# Designing a nanobody against a DUF1775 domain-containing protein

The target is a DUF1775 domain-containing protein from Tianweitania sediminis.

Target sequence: MLKLAAAAAMTAALMGQALAHVSIEPAEAPAESTYKGVLKVGHGCEGAATTSIRVQIPEGVIAVKPMPKAGWELSTKVESYSEPVRYYDQSLTEGVREIAWTGGKLPDDWYDEFVFRARLPKAEPGTVIRFPVVQDCEATTVRWIEVPAEGQDSHDLKEPAPEVTITPAAPHHH

Starting nanobody, numbered sequentially like the target: EVQLVESGGGVVQPGGSLRLSCVASRIAFERATFAWYRQTPGNQRDWLATILKNGRTFYADSVKGRFTVSRDNAKNTVYLQMNSLRPEDTALYYCRDLNSDYWGQGTLVTVSS

The two are predicted to dock like this:
């Protein structure tokens, strides 16, 4: 019984590798809050080391500041917003829409995090914000970019985009 | 793949109560987030309440304290308990599966003397 349970646990762990997605935490956050987005990378691509993480910042997520990472080169792409967005006393018309950490080496057996700060949009509680990620490895690329079609459950996707569920905005304290 | 069927709507007097049901035809109901909305003619659908997969709930100010959303994962059902109903609560009520972005067809609630 105990040895069979250990074998079952080992089998479950191997099956779980197919579900170890690049994800983001916190998985829930208040509308219009300052958000510390932590991209979690738990393994490489088919055993190969991760050399690049690129994340797309969705429309409505603003004031983006990526965190530098030792051993990686950090770059951003700035693009125009479709509509001006109010941020404190400013009306922002453009901002960071892509962050890339490149030129590093994260072995498959190791875990690491890639971090940025941003302000989340106004949205109804339960709205899902998605952050598509492209993970480059030494030999292959995994694209965590899938979004469910109407009627499709996001939990059934093989390579889903990392998601954050919006919760109610905190009361304004100004 | 996902179908939502609301029921329990009807005519009720002001101050009355009504319980709406939303039966979801889907796999892994317990991993989904659901919300209730309502719509009056000529207006956008208004968000009322959300129940997350972990059971946490959120309410619009207009219904907080009067409406309660709940779920029964064993029955694949989401409920909206509506108390202290007012004429302005008259509307077509929808449930929505936020994971699949599917809507039900709606159930009509009329609050009238």
């Amino acid at each position: 019984m105990l040895k069979l349970a250990a074998a079952a646990a080992m089998t479950a762990a191997l099956m779980g590798q197919a579900l170890a997605h690049v994800s983001i935490e916190p998985a829930e956050a208040p509308a219009e809050s300052t958000y510390k987005g932590v991209l979690k990378v738990g393994h490489g691509c088919e055993g190969a080391a991760t050399t690049s993480i690129r994340v797309q910042i969705p429309e409505g997520v603003i004031a983006v500041k990526p965190m530098p990472k030792a051993g990686w080169e950090l770059s951003t792409k700035v693009e125009s917003y479709s509509e001006p967005v109010r941020y404190y006393d400013q009306s922002l018309t453009e901002g960071v829409r892509e962050i890339a950490w490149t030129g590093g080496k994260l072995p498959d057996d190791w875990y690491d995090e890639f971090v940025f700060r941003a302000r989340l949009p106004k949205a109804e509680p339960g709205t899902v914000i998605r952050f598509p990620v492209v993970q480059d490895c030494e030999a292959t690329t995994v694209r965590w970019i899938e979004v469910p079609a109407e009627g499709q459950d996001s939990h059934d996707l093989k390579e889903p985009a990392p998601e954050v569920t919006i919760t109610p905005a905190a009361p304004h304290h100004h | 793949e996902v179908q939502l069927v609301e029921s329990g709507g009807g005519v009720v007097q002001p101050g009355g109560s009504l319980r709406l049901s939303c039966v979801a035809s889907r796999i892994a109901f317990e991993r989904a987030t659901f919300a209730w909305y309502r719509q009056t003619p000529g207006n956008q659908r208004d968000w009322l309440a959300t129940i997350l997969k972990n059971g946490r709930t959120f309410y619009a100010d207009s219904v907080k304290g009067r409406f309660t959303v709940s779920r029964d994962n064993a029955k694949n059902t989401v409920y909206l308990q509506m108390n202290s109903l007012r004429p302005e609560d008259t509307a077509l009520y929808y449930c929505r599966d936020l994971n699949s972005d599917y809507w039900g067809q709606g159930t009509l609630v009329t609050v009238s003397s």

All structures and binding outcomes here are computed predictions, and none comes from an experiment.

## CDR2 and the loops on either side

Problem: Sort Ile27Leu in CDR1, with Arg56Glu and Phe58Leu in CDR2, into one of three predicted bins: stronger binder, weaker binder, or no change.

Solution: Much weaker binder, with no reliable pose. In the parent (the best design so far), Ile27 grazes target Asp153, Arg56 forms a salt bridge with target Glu28, and Phe58 rests on target Pro125, Thr167 and Pro168. Charge repulsion or loss of the ring could be responsible, but this design cannot separate them.

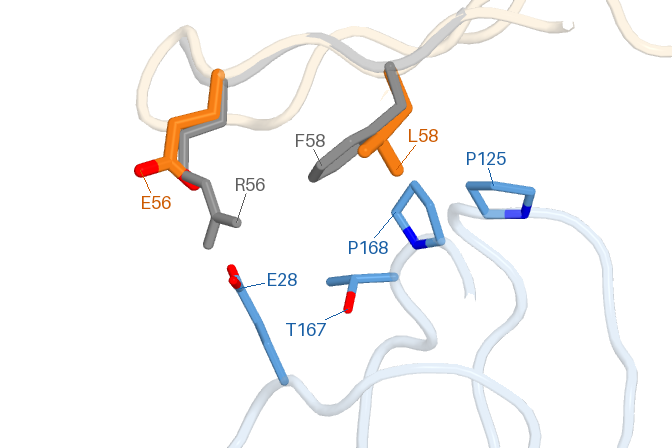
Phe58Leu and Arg56Glu on the parent's pose near target Glu28, Pro125, Thr167 and Pro168, with old side chains gray, new ones orange and target residues blue. Dashes in these pictures mark polar contacts in a single prediction; the description keeps to bonds found in a majority of the models.

Problem: Is predicted binding lower or higher after Phe58Tyr plus the CDR3 substitutions Asn99Ser and Ser100Thr?

Solution: Far lower, and the pose is uncertain. Tyrosine adds a hydroxyl beside the target's prolines, while threonine adds a branch where Ser100 meets target Gly151. Serine shortens Asn99, which only brushes the target. No single cause stands out.

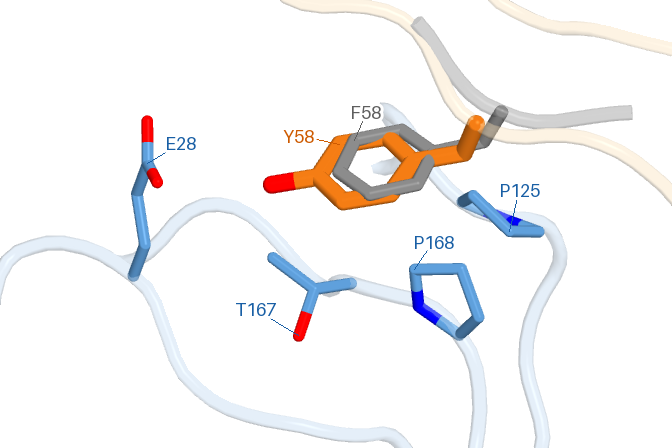
Phe58Tyr near target Glu28, Pro125, Thr167 and Pro168.

Problem: Should I expect Thr50Gly in CDR2, with Asn99Gly and Asp101Asn in CDR3, to leave binding intact or change it?

Solution: Change it, much for the worse, with no dependable pose predicted. Thr50 packs against target Pro125 and hydrogen-bonds to its backbone, whereas Asn99 and Asp101 make only glancing contacts. Losing the threonine side chain is a plausible cause, though two glycines may also loosen the binder.

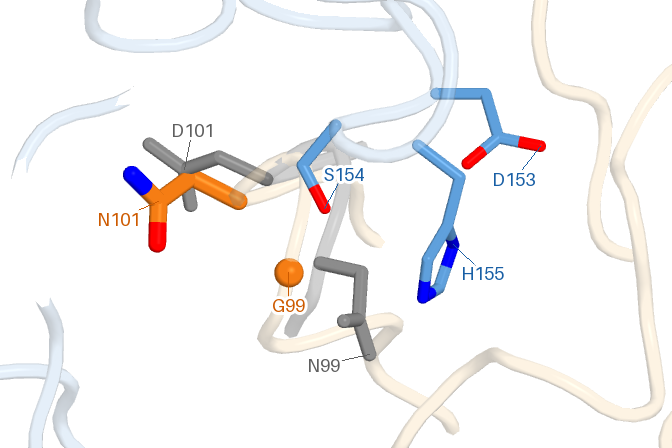
Asn99Gly and Asp101Asn near target Asp153, Ser154 and His155.

Problem: Is this binder improved by Phe58Gln alone?

Solution: It appears not; predicted binding worsens sharply and no clear pose emerges. A flexible polar amide probably cannot replace a flat hydrophobic ring against target Pro125, Thr167 and Pro168.

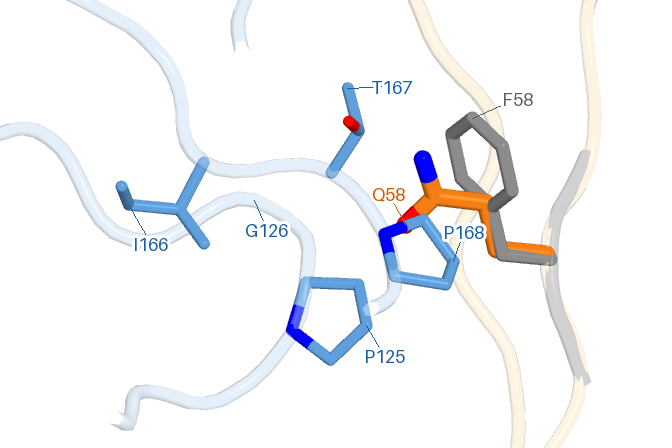
Phe58Gln on the parent's pose near target Pro125, Gly126, Ile166, Thr167 and Pro168.

## Around the target's Pro148–Asp156 stretch

Problem: What is the predicted binding verdict on Asn99Arg?

Solution: Indifferent: no real change. Where asparagine skims target Pro148, Gln152, Ser154 and His155, arginine hydrogen-bonds to the Gln152 backbone. Binder Arg31 also gains a salt bridge to target Asp153. Such polar contacts may only repay the cost of displacing water.

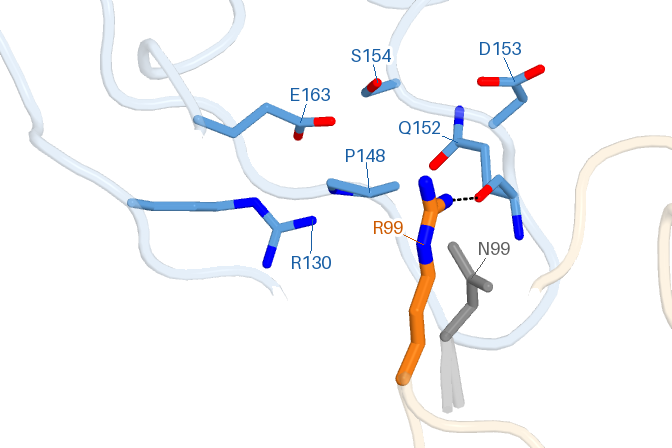
Asn99Arg, with the parent laid onto the new pose, near target Arg130, Pro148, Gln152, Asp153, Ser154 and Glu163.

Problem: Is Arg26Tyr in CDR1 likely to harm binding?

Solution: No, it is predicted to be neutral. The salt bridge to target Asp153 disappears and tyrosine finds no lasting partner, while binder Ser100 gains packing against target Glu150. That bridge seems dispensable.

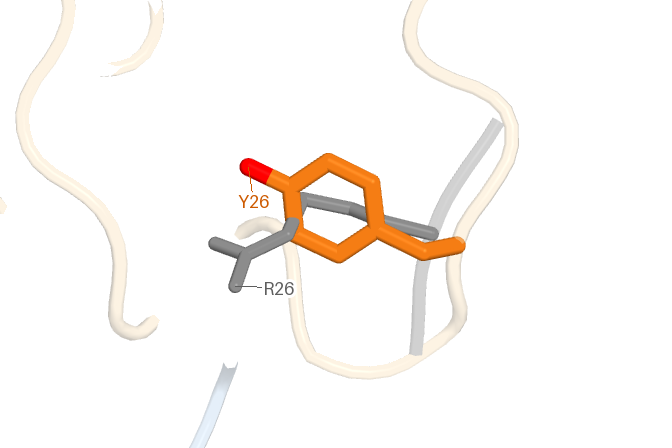
Arg26Tyr, with the parent laid onto the new pose and no target residue close enough to draw.

Problem: Does Glu30Ser in CDR1, with Phe58Tyr and Ser100Thr, give a stronger, weaker or unchanged binder in the prediction?

Solution: Weaker, without a trustworthy pose. Binder Glu30 has no steady target contact to lose. Suspicion falls on Phe58Tyr and Ser100Thr, which now share two weakened designs, but neither is isolated. The starting design remains the parent.

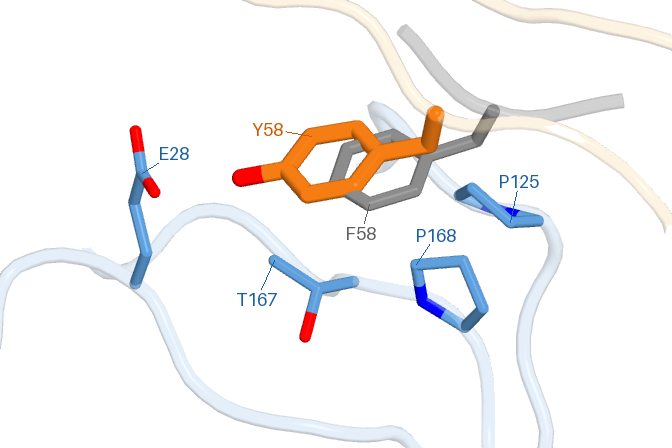
Phe58Tyr near target Glu28, Pro125, Thr167 and Pro168.

Problem: Is predicted binding lower or higher after Ala28Thr in CDR1?

Solution: Far higher, and this design becomes the parent. Alanine hardly reaches target Asp153, but threonine hydrogen-bonds to it through both backbone and side chain, and packs against target His155. Binder Val2 and Ile27 also settle against Asp153, and Val2 forms a backbone hydrogen bond with target Gly151. A small polar side chain seems to anchor this edge of the interface.

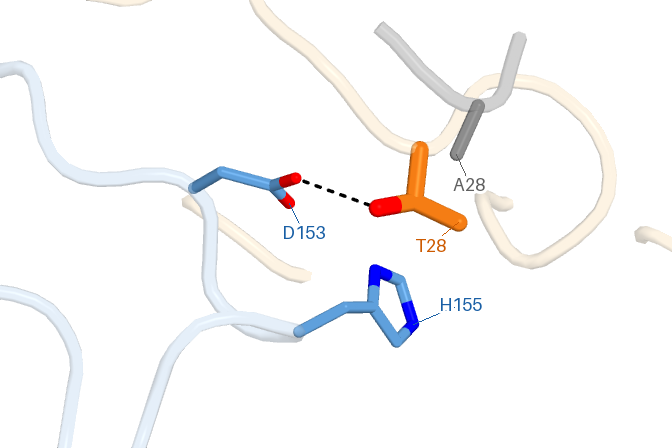
Ala28Thr beside target Asp153 and His155.

Problem: Should I expect Leu98Met in CDR3 to leave binding intact or change it?

Solution: Change it for the better, by prediction, so Met98 joins Thr28 in the parent. Both leucine and methionine lie against target Gly126, and binder Ile27 loses its packing on target Asp153, so the contacts do not explain the gain. An unbranched chain may fit more closely over glycine.

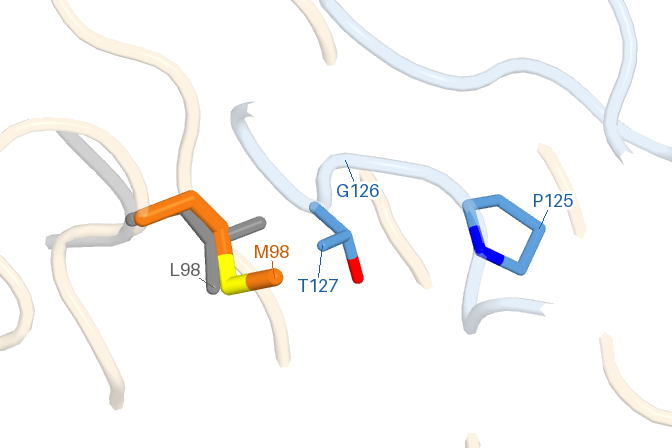
Leu98Met beside target Pro125, Gly126 and Thr127.

Problem: Is this binder improved by Ala32His in CDR1?

Solution: It appears not; predicted binding stays about level. Alanine just grazes target His155, whereas histidine hydrogen-bonds to target Asp153 and Ser154 and packs against the former. Other contacts form too, but binder Arg31 and Ser100 lose hydrogen bonds to target His155 and Ser154, respectively. Gains and losses may cancel.

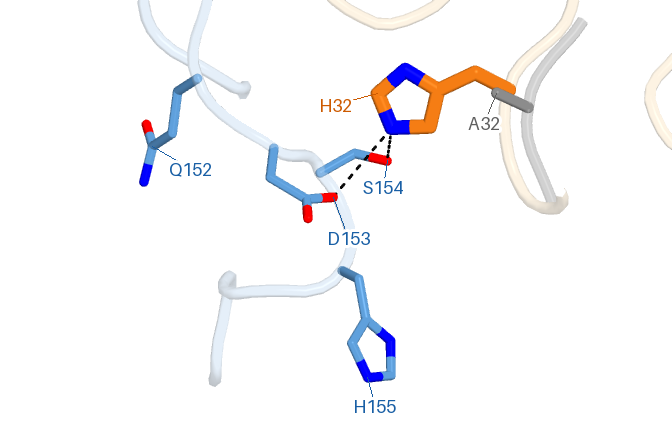
Ala32His beside target Gln152, Asp153, Ser154 and His155.

Problem: What is the predicted binding verdict on Thr28Asn?

Solution: Indifferent, so Thr28 stays. Asparagine drops the side-chain hydrogen bond to target Asp153 but keeps the backbone one and the packing against target His155. These shared contacts may be what sets both residues above alanine.

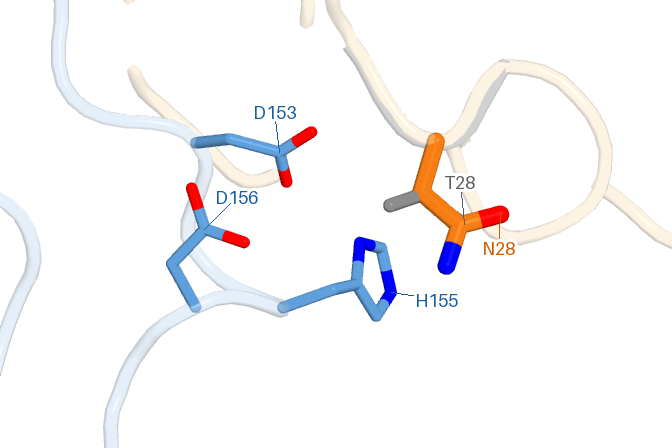
Thr28Asn beside target Asp153, His155 and Asp156.

Problem: Is Ser100Trp likely to harm binding?

Solution: Yes, the predicted harm is large. In the current parent, serine hydrogen-bonds to the backbone of target Gln152 and Ser154. Tryptophan instead bonds to the Ala149 backbone and spreads over Ala149 to Gln152. The pose shifts, and despite new polar contacts elsewhere, binder Glu1 and Val2 lose their hold on target Gly151 and Asp153. The ring is probably too bulky.

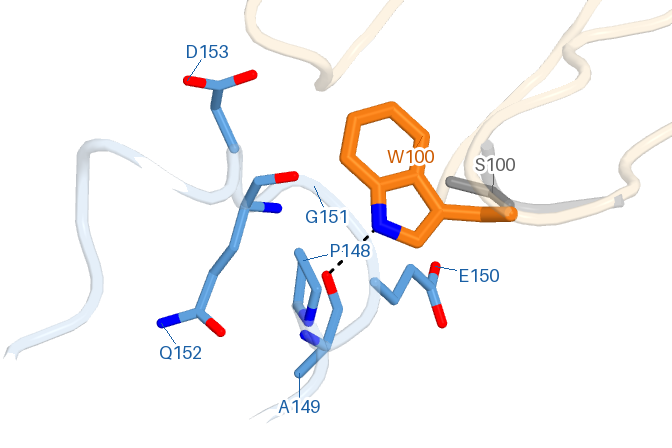
Ser100Trp, with the parent laid onto the new pose, beside target Pro148 through Asp153.

## The CDR2 face and its CDR1 and CDR3 neighbours

Problem: Sort Phe58Val by predicted binding: stronger, weaker, or no change.

Solution: Much weaker. Valine still touches target Pro125 and Pro168 but no longer Thr167, and binder Arg56 loses its bridge to target Glu28. Together with the glutamine result, this suggests that the site needs a broad ring as well as hydrophobicity.

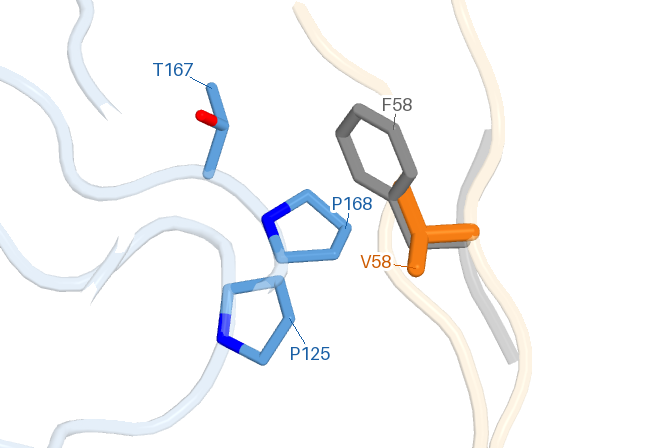
Phe58Val beside target Pro125, Thr167 and Pro168.

Problem: Is predicted binding lower or higher after Arg56Leu?

Solution: Neither; essentially the same. Leucine gives up the salt bridge to target Glu28 and makes no steady contact of its own. Losing that bridge is therefore unlikely to explain the Phe58Val result. Whether a negative charge is tolerated here remains open.

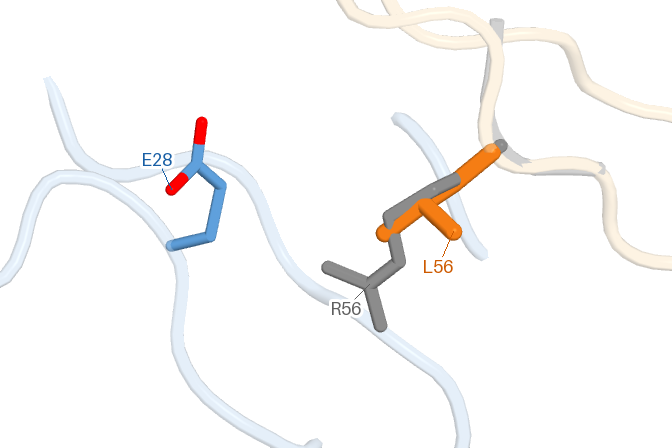
Arg56Leu near target Glu28.

Problem: Should I expect Ser100Tyr to leave binding intact or change it?

Solution: Change it, with a steep predicted drop. Tyrosine packs against target Pro148 and Gln152 and hydrogen-bonds to the backbone of Gln152 and Asp153, but serine's bond to Ser154 is gone. Binder Glu1 and Val2 again lose their contacts. As with tryptophan, bulk seems to disturb the fit.

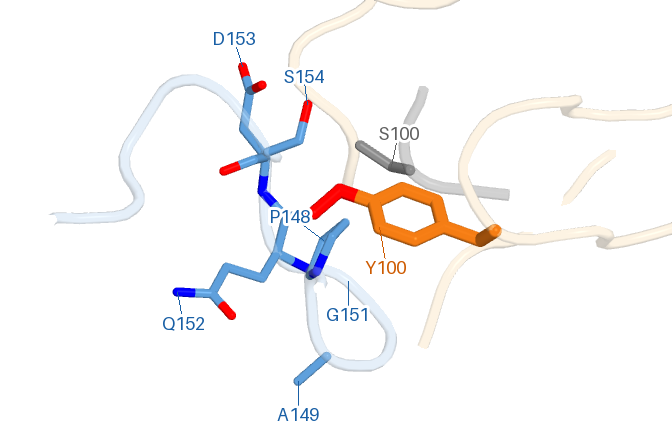
Ser100Tyr beside target Pro148, Ala149 and Gly151 through Ser154.

Problem: Is this binder improved by Ala32Lys, Leu52Met in CDR2, and Asn99Met together?

Solution: It appears so; predicted binding rises and all three are kept. Lys32 reaches beyond alanine to hydrogen-bond with the backbone of target Gly151 and Gln152 and pack against Asp153. Met52 rests on target Thr165, which leucine only grazes. Met99 keeps the parent's backbone hydrogen bond to target Arg130 and moves its packing from His155 to Asp153 and Ser154.

Binder Arg31 gains salt bridges to target Asp153 and Asp156. The Glu1 and Val2 contacts vanish here too, so they are evidently not essential. Added positive charge plausibly suits this acidic stretch, but no one substitution can take the credit.

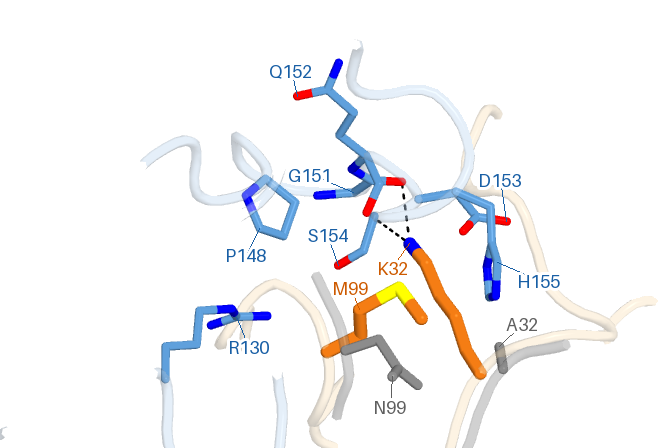
Asn99Met and Ala32Lys near target Arg130, Pro148 and Gly151 through His155.

## What this target wants from a binder

The best design carries Ala28Thr, Ala32Lys, Leu52Met, Leu98Met and Asn99Met. It is predicted to bind far better than the start, with a confidently modelled interface.

Final sequence: EVQLVESGGGVVQPGGSLRLSCVASRITFERKTFAWYRQTPGNQRDWLATIMKNGRTFYADSVKGRFTVSRDNAKNTVYLQMNSLRPEDTALYYCRDMMSDYWGQGTLVTVSS

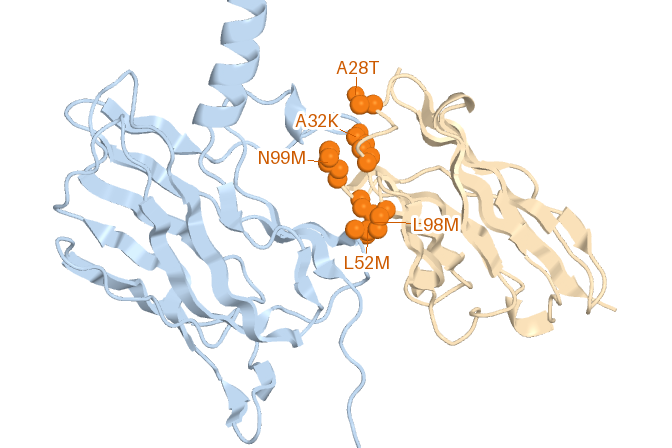
The final complex, with the target pale blue, the binder pale orange and side chains that differ from the start as orange spheres.

Around the target's Glu124–Gly126 loop, the predictions favor phenylalanine at binder position 58, against Pro125 and Pro168, and methionine at 98, over Gly126. Binder Tyr37, Trp47, Thr50 and Arg96 also hold this loop in the model, though none is tested alone.

Along the target's Pro148–Asp156 stretch, they favor a small polar residue at binder position 28, threonine or asparagine, and a compact serine at 100. Lys32 and Met99, with Met52 against target Thr165, are favored as a group, while binder Arg31 pairs with the target's aspartates.

The predictions argue against a small or polar replacement for the ring at 58, and against large aromatics at 100. The salt bridges from binder positions 26 and 56 appear optional, and extra contacts alone do not guarantee better predicted binding.